# Side-chain swaps in a nanobody against a Dulem virus 197 nonstructural protein

The site on this nonstructural protein from Dulem virus 197 posed a mixed chemical problem. Its helices, strands and C-terminal tail placed nonpolar side chains beside charges and backbone polar groups, so a binder had to cover the former without leaving the latter short of partners. All structures and outcomes here reflect a computational model's judgment of the interface, and none was measured in a laboratory.

Target sequence (possibly a single domain): MTIFAIYDLKAKKFVSYYVVDNTADFIRSIVSLVNSGKEENNLVKYSDEFELYKIGVIDSIDGSISALHELVGLLSDFRGAVAHV

Starting nanobody: EVQLQASGGGFVQPGGSLRLSCAASGYTSDYPIMGWFRQAPGKEREFVSAISLGGDPTTYYADSVKGRFTISRDNSKNTVYLQMNSLRAEDTATYYCAPSYYFNLERNSMRPSYWGQGTQVTVSS

The predicted pose of the binder on its target:
Amino acid sequence: MTIFAIYDLKAKKFVSYYVVDNTADFIRSIVSLVNSGKEENNLVKYSDEFELYKIGVIDSIDGSISALHELVGLLSDFRGAVAHV
Amino acid sequence: EVQLQASGGGFVQPGGSLRLSCAASGYTSDYPIMGWFRQAPGKEREFVSAISLGGDPTTYYADSVKGRFTISRDNSKNTVYLQMNSLRAEDTATYYCAPSYYFNLERNSMRPSYWGQGTQVTVSS
């Protein structure tokens, strides 16, 4: 399983966490959200203030967690993007 | 850990052809897109081409290479290829493959997550 988190550039802290089995589907859902026009969602309205990170992997056999710090992208960079599965 | 090995570079005359390969070894990973970038001396890395790895392939090209370069893949070998035809001196660069989570249609490029080792292509008269 993969751990993703949203980083708030204004607050200078991580604000949301997601544990997912399928990274490609998750990235597609975030890209779709940013392009949805749903301005009631702060991640859409302020997409230039949030970054998506891959912050860990959970071993499905022994449950160990390995830390990562991989920037996936600034959410406003997802405007006009496509994700493939 | 995923390792990317770019190969197939060489010395070629203008108008010639080369085929680059990018083999992934180890964990082949969550990245649904593989692409090629190049860097000439004194310049920044620039996007060349990309291909989606799942489903029916979708391909992308920089304007400077459209009609001359063809990207393809062989998923059974975890390998992506770049066929380069009608090579020009300005194609001289180190070529890198890189994976990505998404492709940006407005910028006609992608954000690479990390880089493999490069392969040198030299086009000289």

Residues are numbered sequentially along each chain, not by an antibody scheme. Every swap was made in the nanobody, and each candidate was built on and compared with the running best, initially the starting design.

## Gly54Asn

Gly54Asn, in CDR2, was predicted to be neutral. Glycine had only grazed target Val85, whereas asparagine rested against it. The added contact with the target's last residue brought no evident gain, and the starting design was kept.

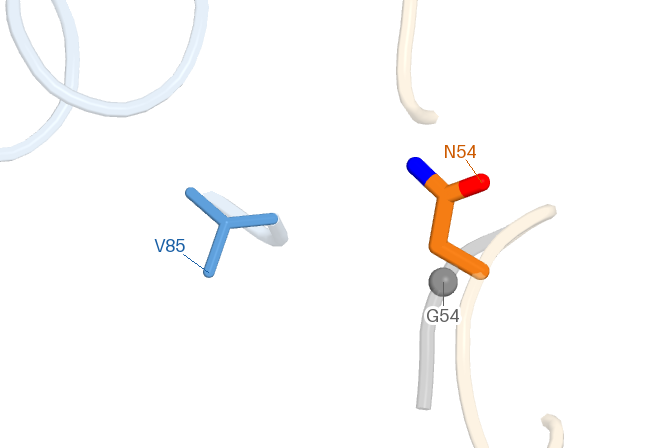
Gly54Asn beside target Val85, with the old side chain in gray, the new one in orange and target residues in blue. Here and below, any dashes link polar atoms that lie close in one sampled model; some don't hold up in repeat predictions, and the text doesn't count them.

## Asp30His

In CDR1, Asp30His was also predicted to be neutral and was not adopted. Aspartate had formed a salt bridge with target Lys54 and both touched and hydrogen-bonded to target Thr23. Histidine held no lasting contact, and binder Arg111 lost its hydrogen bond to the backbone of target Leu71. The contacts did not explain why these losses were tolerated.

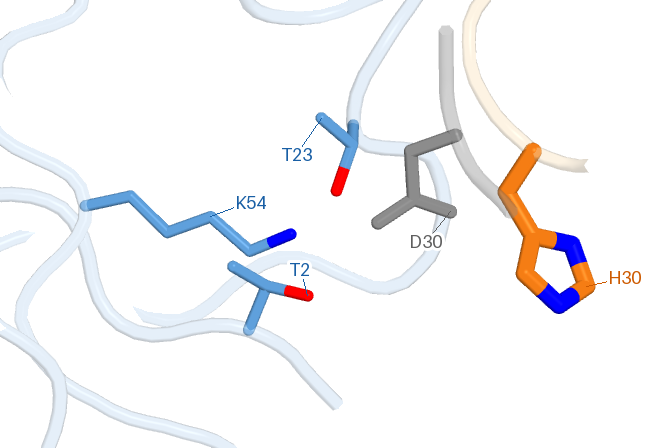
Asp30His with target Thr2, Thr23 and Lys54.

## Gly54Ser

Gly54Ser left predicted binding essentially unchanged. Unlike glycine, serine hydrogen-bonded to the backbone of target Val85. A bond to a chain end, which is often mobile and well hydrated, may have been worth little. Glycine stayed.

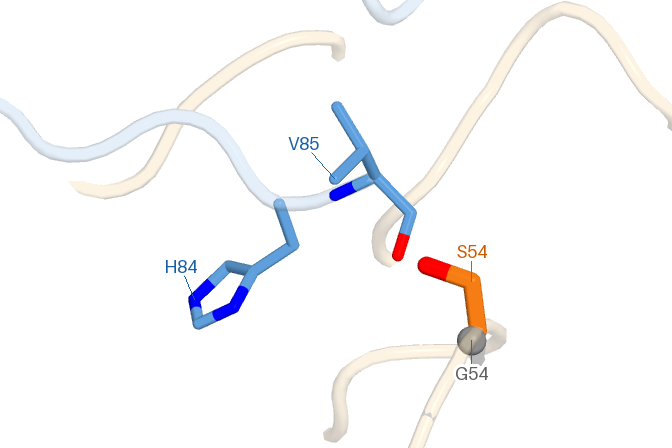
Gly54Ser with target His84 and Val85.

## Tyr102Met

The CDR3 swap Tyr102Met was computed to be unfavorable and was dropped. Tyrosine had lain against target Phe78 and Ala81, and with methionine the complex could not be modelled reliably. A flat, rigid ring probably suited this nonpolar patch better than a flexible chain.

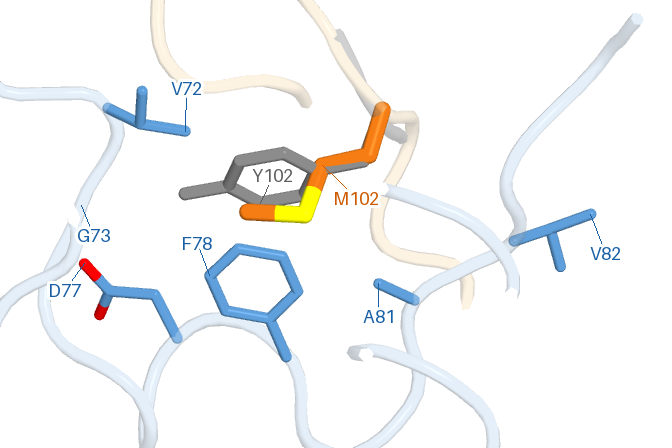
Tyr102Met with target residues including Asp77, Phe78 and Ala81.

## Ser52Leu and Arg111Ile

Together, Ser52Leu in CDR2 and Arg111Ile in CDR3 were predicted to be strongly deleterious. Serine had touched target His84, while arginine had lain against target Leu71 and hydrogen-bonded to its backbone. The candidate had no dependable binding geometry and was discarded. Leucine may have crowded the histidine, and isoleucine's side chain could not hydrogen-bond, but the two effects were inseparable.

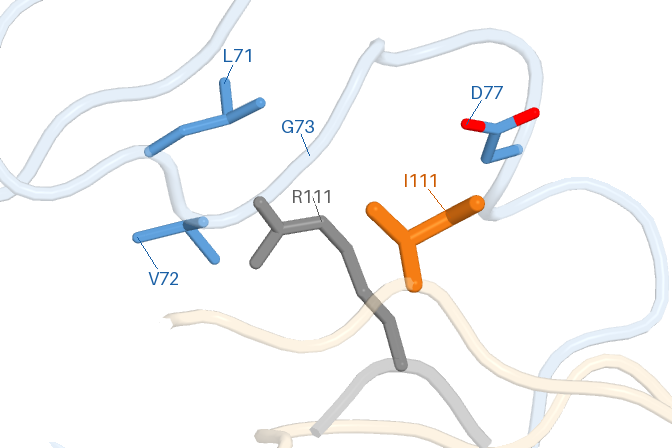
Arg111Ile with target Leu71, Val72, Gly73 and Asp77.

## Gly54Asn and Arg111Asn

Pairing Gly54Asn with Arg111Asn was predicted to improve binding, and this candidate became the running best. Asn54 touched target Val85 and hydrogen-bonded to its backbone. Asn111 gave up arginine's contacts with target Leu71 and only brushed target Val72 and Asp77. Elsewhere, target Asp77 gained a hydrogen bond from binder Tyr102 and a salt bridge with binder Arg107, while binder Tyr101 lost its packing against target Glu70.

Removing the long arginine may have let CDR3 settle around Asp77. Gly54Asn alone had been neutral, so the gain probably required Arg111Asn, although that swap was never tested by itself.

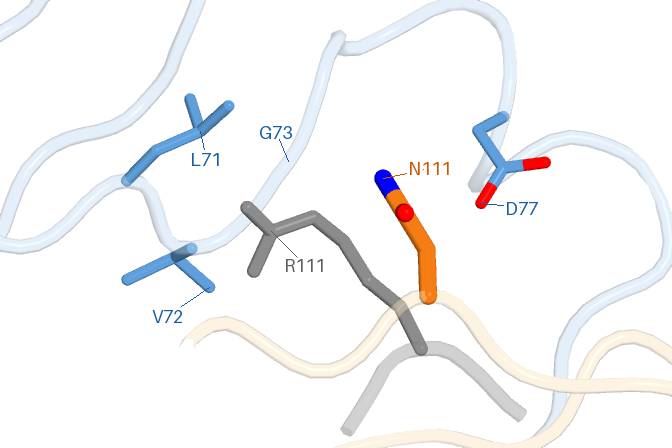
Arg111Asn with target Leu71, Val72, Gly73 and Asp77.

## Ser52Val and Asn54Ile

Ser52Val with Asn54Ile, both in CDR2, was computed to be unfavorable and was set aside. Valine still touched target His84, and isoleucine still touched target Val85 but lacked asparagine's backbone hydrogen bond. Binder Thr58 lost contact with His84, although binder Tyr101 regained its packing against target Glu70. Two branched nonpolar residues may have fitted poorly around the tail, but neither could be singled out.

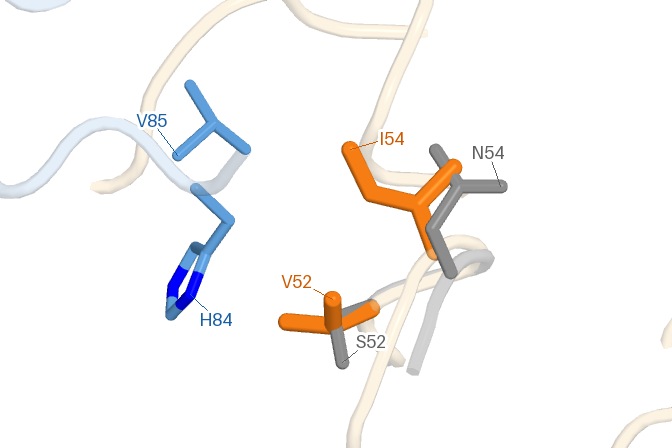
Ser52Val and Asn54Ile with target His84 and Val85.

## Met110Ile

Met110Ile, in CDR3, was predicted to be beneficial and was carried forward. Neither residue made persistent contact with the target. However, binder Tyr101 recovered its packing against target Glu70, and binder Asn104 came to rest on target Gly80 while losing a hydrogen bond to the backbone of target Arg79. The effect was presumably indirect, perhaps because the stiffer isoleucine adjusted the loop's shape.

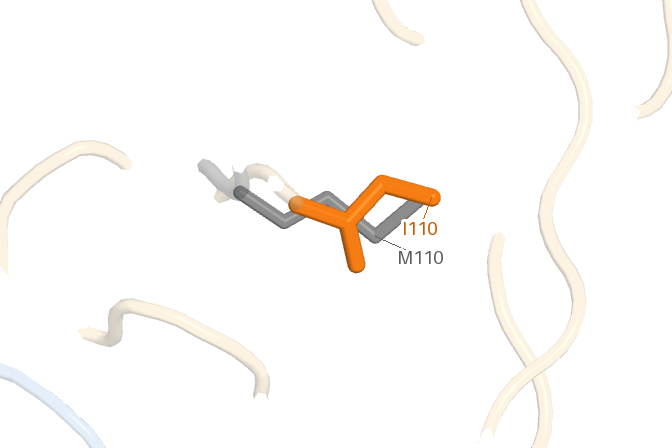
Met110Ile, with no target residue close enough to be drawn.

## Asp30Leu

Asp30Leu was predicted to impair binding severely and was rejected. The salt bridge to target Lys54 and the hydrogen bond to target Thr23 gave way to glancing contacts, and binder Asn104 left target Gly80. Histidine had lost the same bonds without penalty in the starting design, so their loss was an incomplete explanation. Leucine may have been too nonpolar here, or the updated design may have depended more on aspartate.

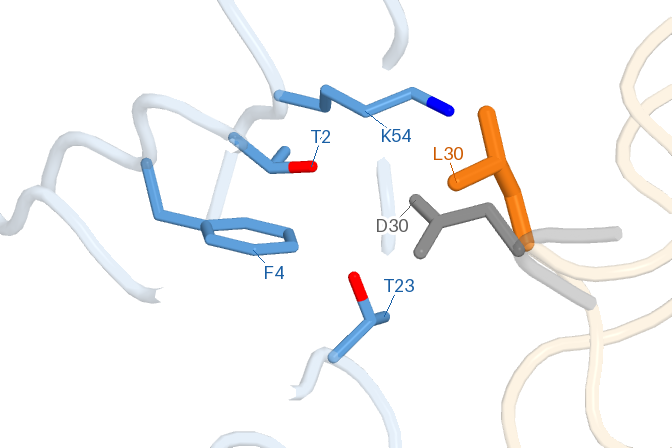
Asp30Leu with target Thr2, Phe4, Thr23 and Lys54.

## Tyr31Phe

Tyr31Phe, in CDR1, was computed to be highly unfavorable, and tyrosine was retained. The ring still lay against target Glu70, but the hydrogen bond to it vanished, as did the contact between binder Asn104 and target Gly80. Since only a hydroxyl was removed, the result suggested that this carboxylate needed a donor as well as a covering ring.

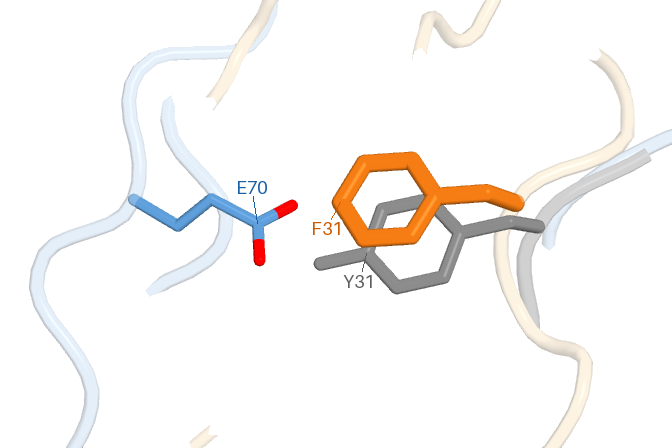
Tyr31Phe with target Glu70.

## Thr58Ala

In CDR2, Thr58Ala was predicted to be deleterious and was not kept. Threonine had sat against target His84, which alanine scarcely reached. The smaller side chain probably left the imidazole ring less well supported.

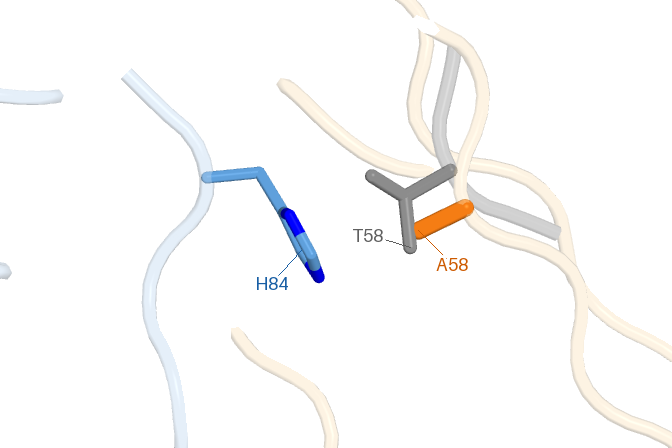
Thr58Ala with target His84.

## Leu105Pro and Glu106Asp

A large impairment of binding was predicted for Leu105Pro with Glu106Asp, in CDR3. Leucine had made a main-chain hydrogen bond with target Gly80 and touched target Val82, while glutamate had rested on Gly80. No trustworthy arrangement of the complex emerged, and both swaps were dropped. Proline lacks an amide hydrogen and restricts the backbone, which could have disrupted the pairing, but the shorter acid may also have contributed.

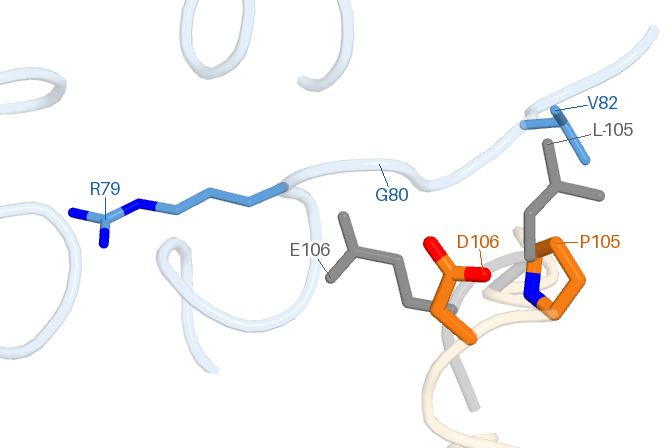
Leu105Pro and Glu106Asp with target Arg79, Gly80 and Val82.

## Tyr27Phe and Leu105Phe

Tyr27Phe in CDR1 and Leu105Phe in CDR3 were jointly computed to be very unfavorable and were not adopted. Position 27 lost its contact with target Val57, whereas Phe105 preserved leucine's interactions with target Gly80 and Val82. Binder Pro32, Asn54 and Tyr102 gained contacts along the target's tail. Against this, binder Asp30 lost its hydrogen bond to target Thr23, and binder Tyr101 and Asn104 lost packing against target Glu70 and Gly80, respectively. The nanobody may have shifted toward the tail, through either swap or both.

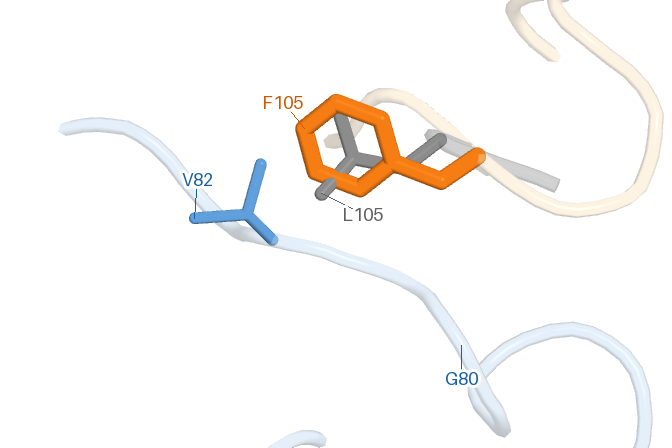
Leu105Phe with target Gly80 and Val82.

## Phe103Met

The CDR3 swap Phe103Met was predicted to impair binding, so phenylalanine stayed. The main-chain hydrogen bond with target Val82 survived, while binder Asn104 traded its contact with target Gly80 for a hydrogen bond to the backbone of target Arg79. The ring may therefore have served mainly to position the loop.

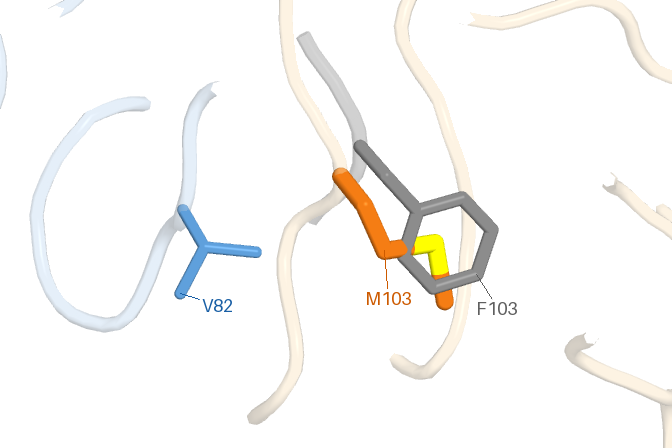
Phe103Met with target Val82.

## Asp30Thr

Asp30Thr was predicted to be markedly deleterious and was discarded. Threonine only skimmed target Thr23 and Lys54, replacing neither of aspartate's bonds, and binder Ser113 lost contact with target Glu70. Polarity alone thus seemed insufficient. Aspartate's charge may have mattered in this running best, although the earlier tolerance of histidine remained unexplained.

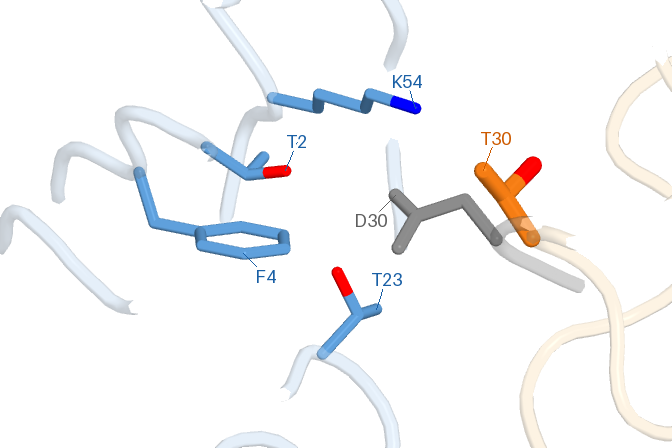
Asp30Thr with target Thr2, Phe4, Thr23 and Lys54.

## Thr58His and Leu105Trp

Combining Thr58His with Leu105Trp was computed to be strongly unfavorable, and neither was retained. The original residues had contacted the target at His84 and at Gly80 and Val82, respectively, but the candidate could not be placed with confidence. Both swaps added bulk beside the tail, so crowding at either position was plausible.

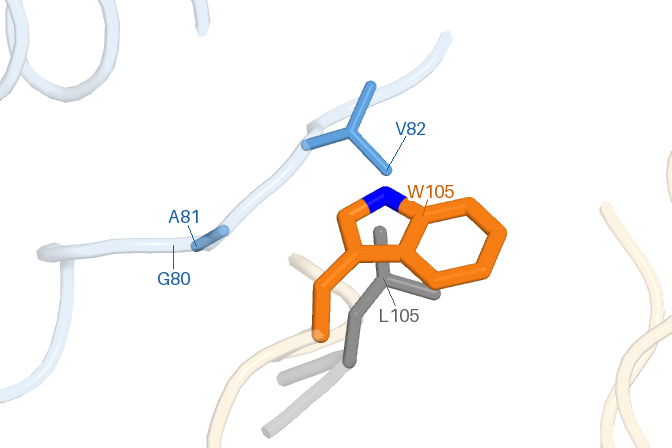
Leu105Trp with target Gly80, Ala81 and Val82.

## Ser100Ala

Ser100Ala, in CDR3, was computed to be favorable and gave a new running best. Neither side chain consistently touched the target, so contacts did not account for the gain. Removing the hydroxyl might have helped the loop settle next to binder Tyr101, which engaged target Thr23, Ile27, Glu70 and Val72.

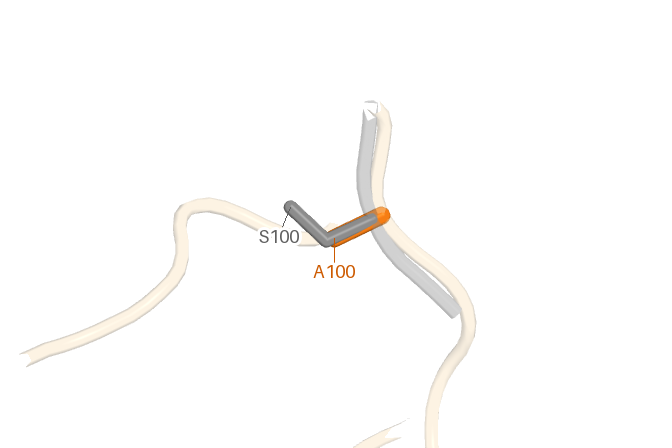
Ser100Ala, with no target residue near enough to be shown.

## Pro57Asp

For Pro57Asp, in CDR2, the predicted effect was deleterious, and proline was kept. Neither residue had a stable target contact. Proline's rigidity may have held the neighboring binder Thr58 in place, although the added negative charge was another possible cause.

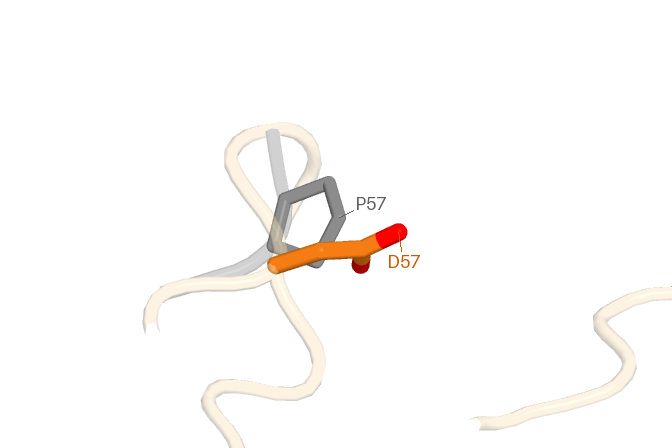
Pro57Asp, with no target residue within drawing range.

## Thr58Val

Thr58Val was predicted to be neutral, leaving the running best unchanged. Valine, similar in shape to threonine, maintained the contact with target His84, although binder Tyr114 lost contact with target Glu70. Together with the alanine result, this suggested that size mattered more here than the hydroxyl.

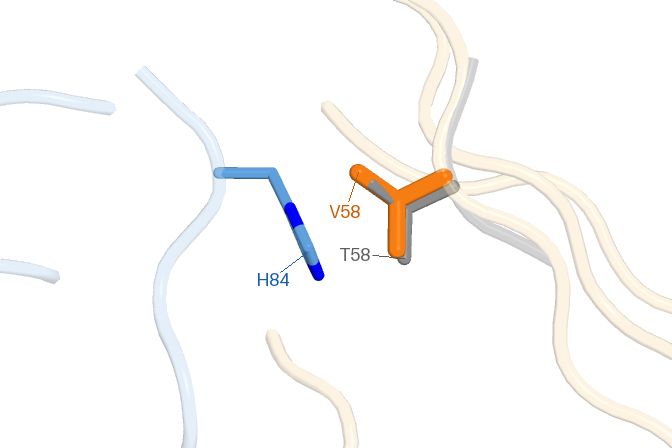
Thr58Val with target His84.

## The resulting design and the target's preferences

The best design overall carried Gly54Asn, Ser100Ala, Met110Ile and Arg111Asn. It was computed to be far more favorable than the start, and its interface was modelled with confidence.

Final nanobody: EVQLQASGGGFVQPGGSLRLSCAASGYTSDYPIMGWFRQAPGKEREFVSAISLNGDPTTYYADSVKGRFTISRDNSKNTVYLQMNSLRAEDTATYYCAPAYYFNLERNSINPSYWGQGTQVTVSS

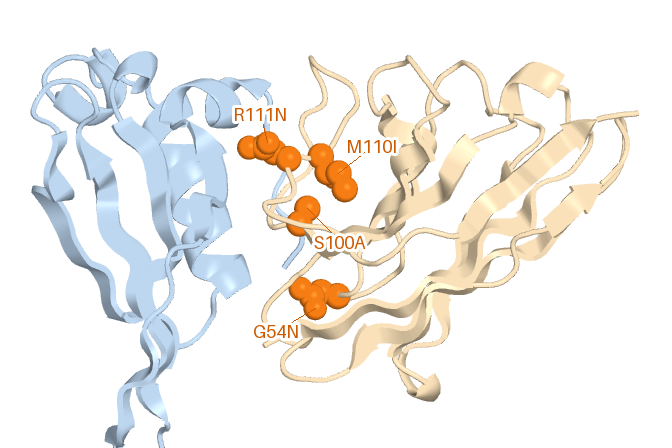
The whole final complex, with the target in pale blue, the nanobody in pale orange and side chains that differ from the start as orange spheres.

In the final model, CDR3 carried much of the interface. Binder Tyr101 spanned target Thr23, Ile27, Glu70 and Val72, and binder Tyr102 covered target Phe78 and Ala81. Binder Phe103 and Leu105 paired through their main chains with target Val82 and Gly80. The predictions favored aromatic rings over methionine at 102 and 103, and keeping leucine at 105, although proline and larger rings there were tested only alongside other swaps.

The target's charges appeared to want polar partners. Its Glu70 accepted hydrogen bonds from binder Tyr31 and Tyr101, and its Asp77 engaged binder Tyr102, Asn104 and Arg107. The predictions favored keeping the Tyr31 hydroxyl and keeping Asp30 opposite target Lys54, avoiding leucine or threonine at 30.

Target His84 was surrounded by binder Ile33, Ser52, Thr58 and the framework residue Tyr60. Here the predictions favored threonine or valine over alanine at 58, and disfavored both candidates with a larger nonpolar residue at 52. Binder Asn54 and Asn111, beneficial as a pair in the model, ended up hydrogen-bonded to the backbones of target His84 and Val72, respectively. Away from direct contact, the predictions favored Pro57, Ala100 and Ile110 in the binder, probably for their influence on loop shape.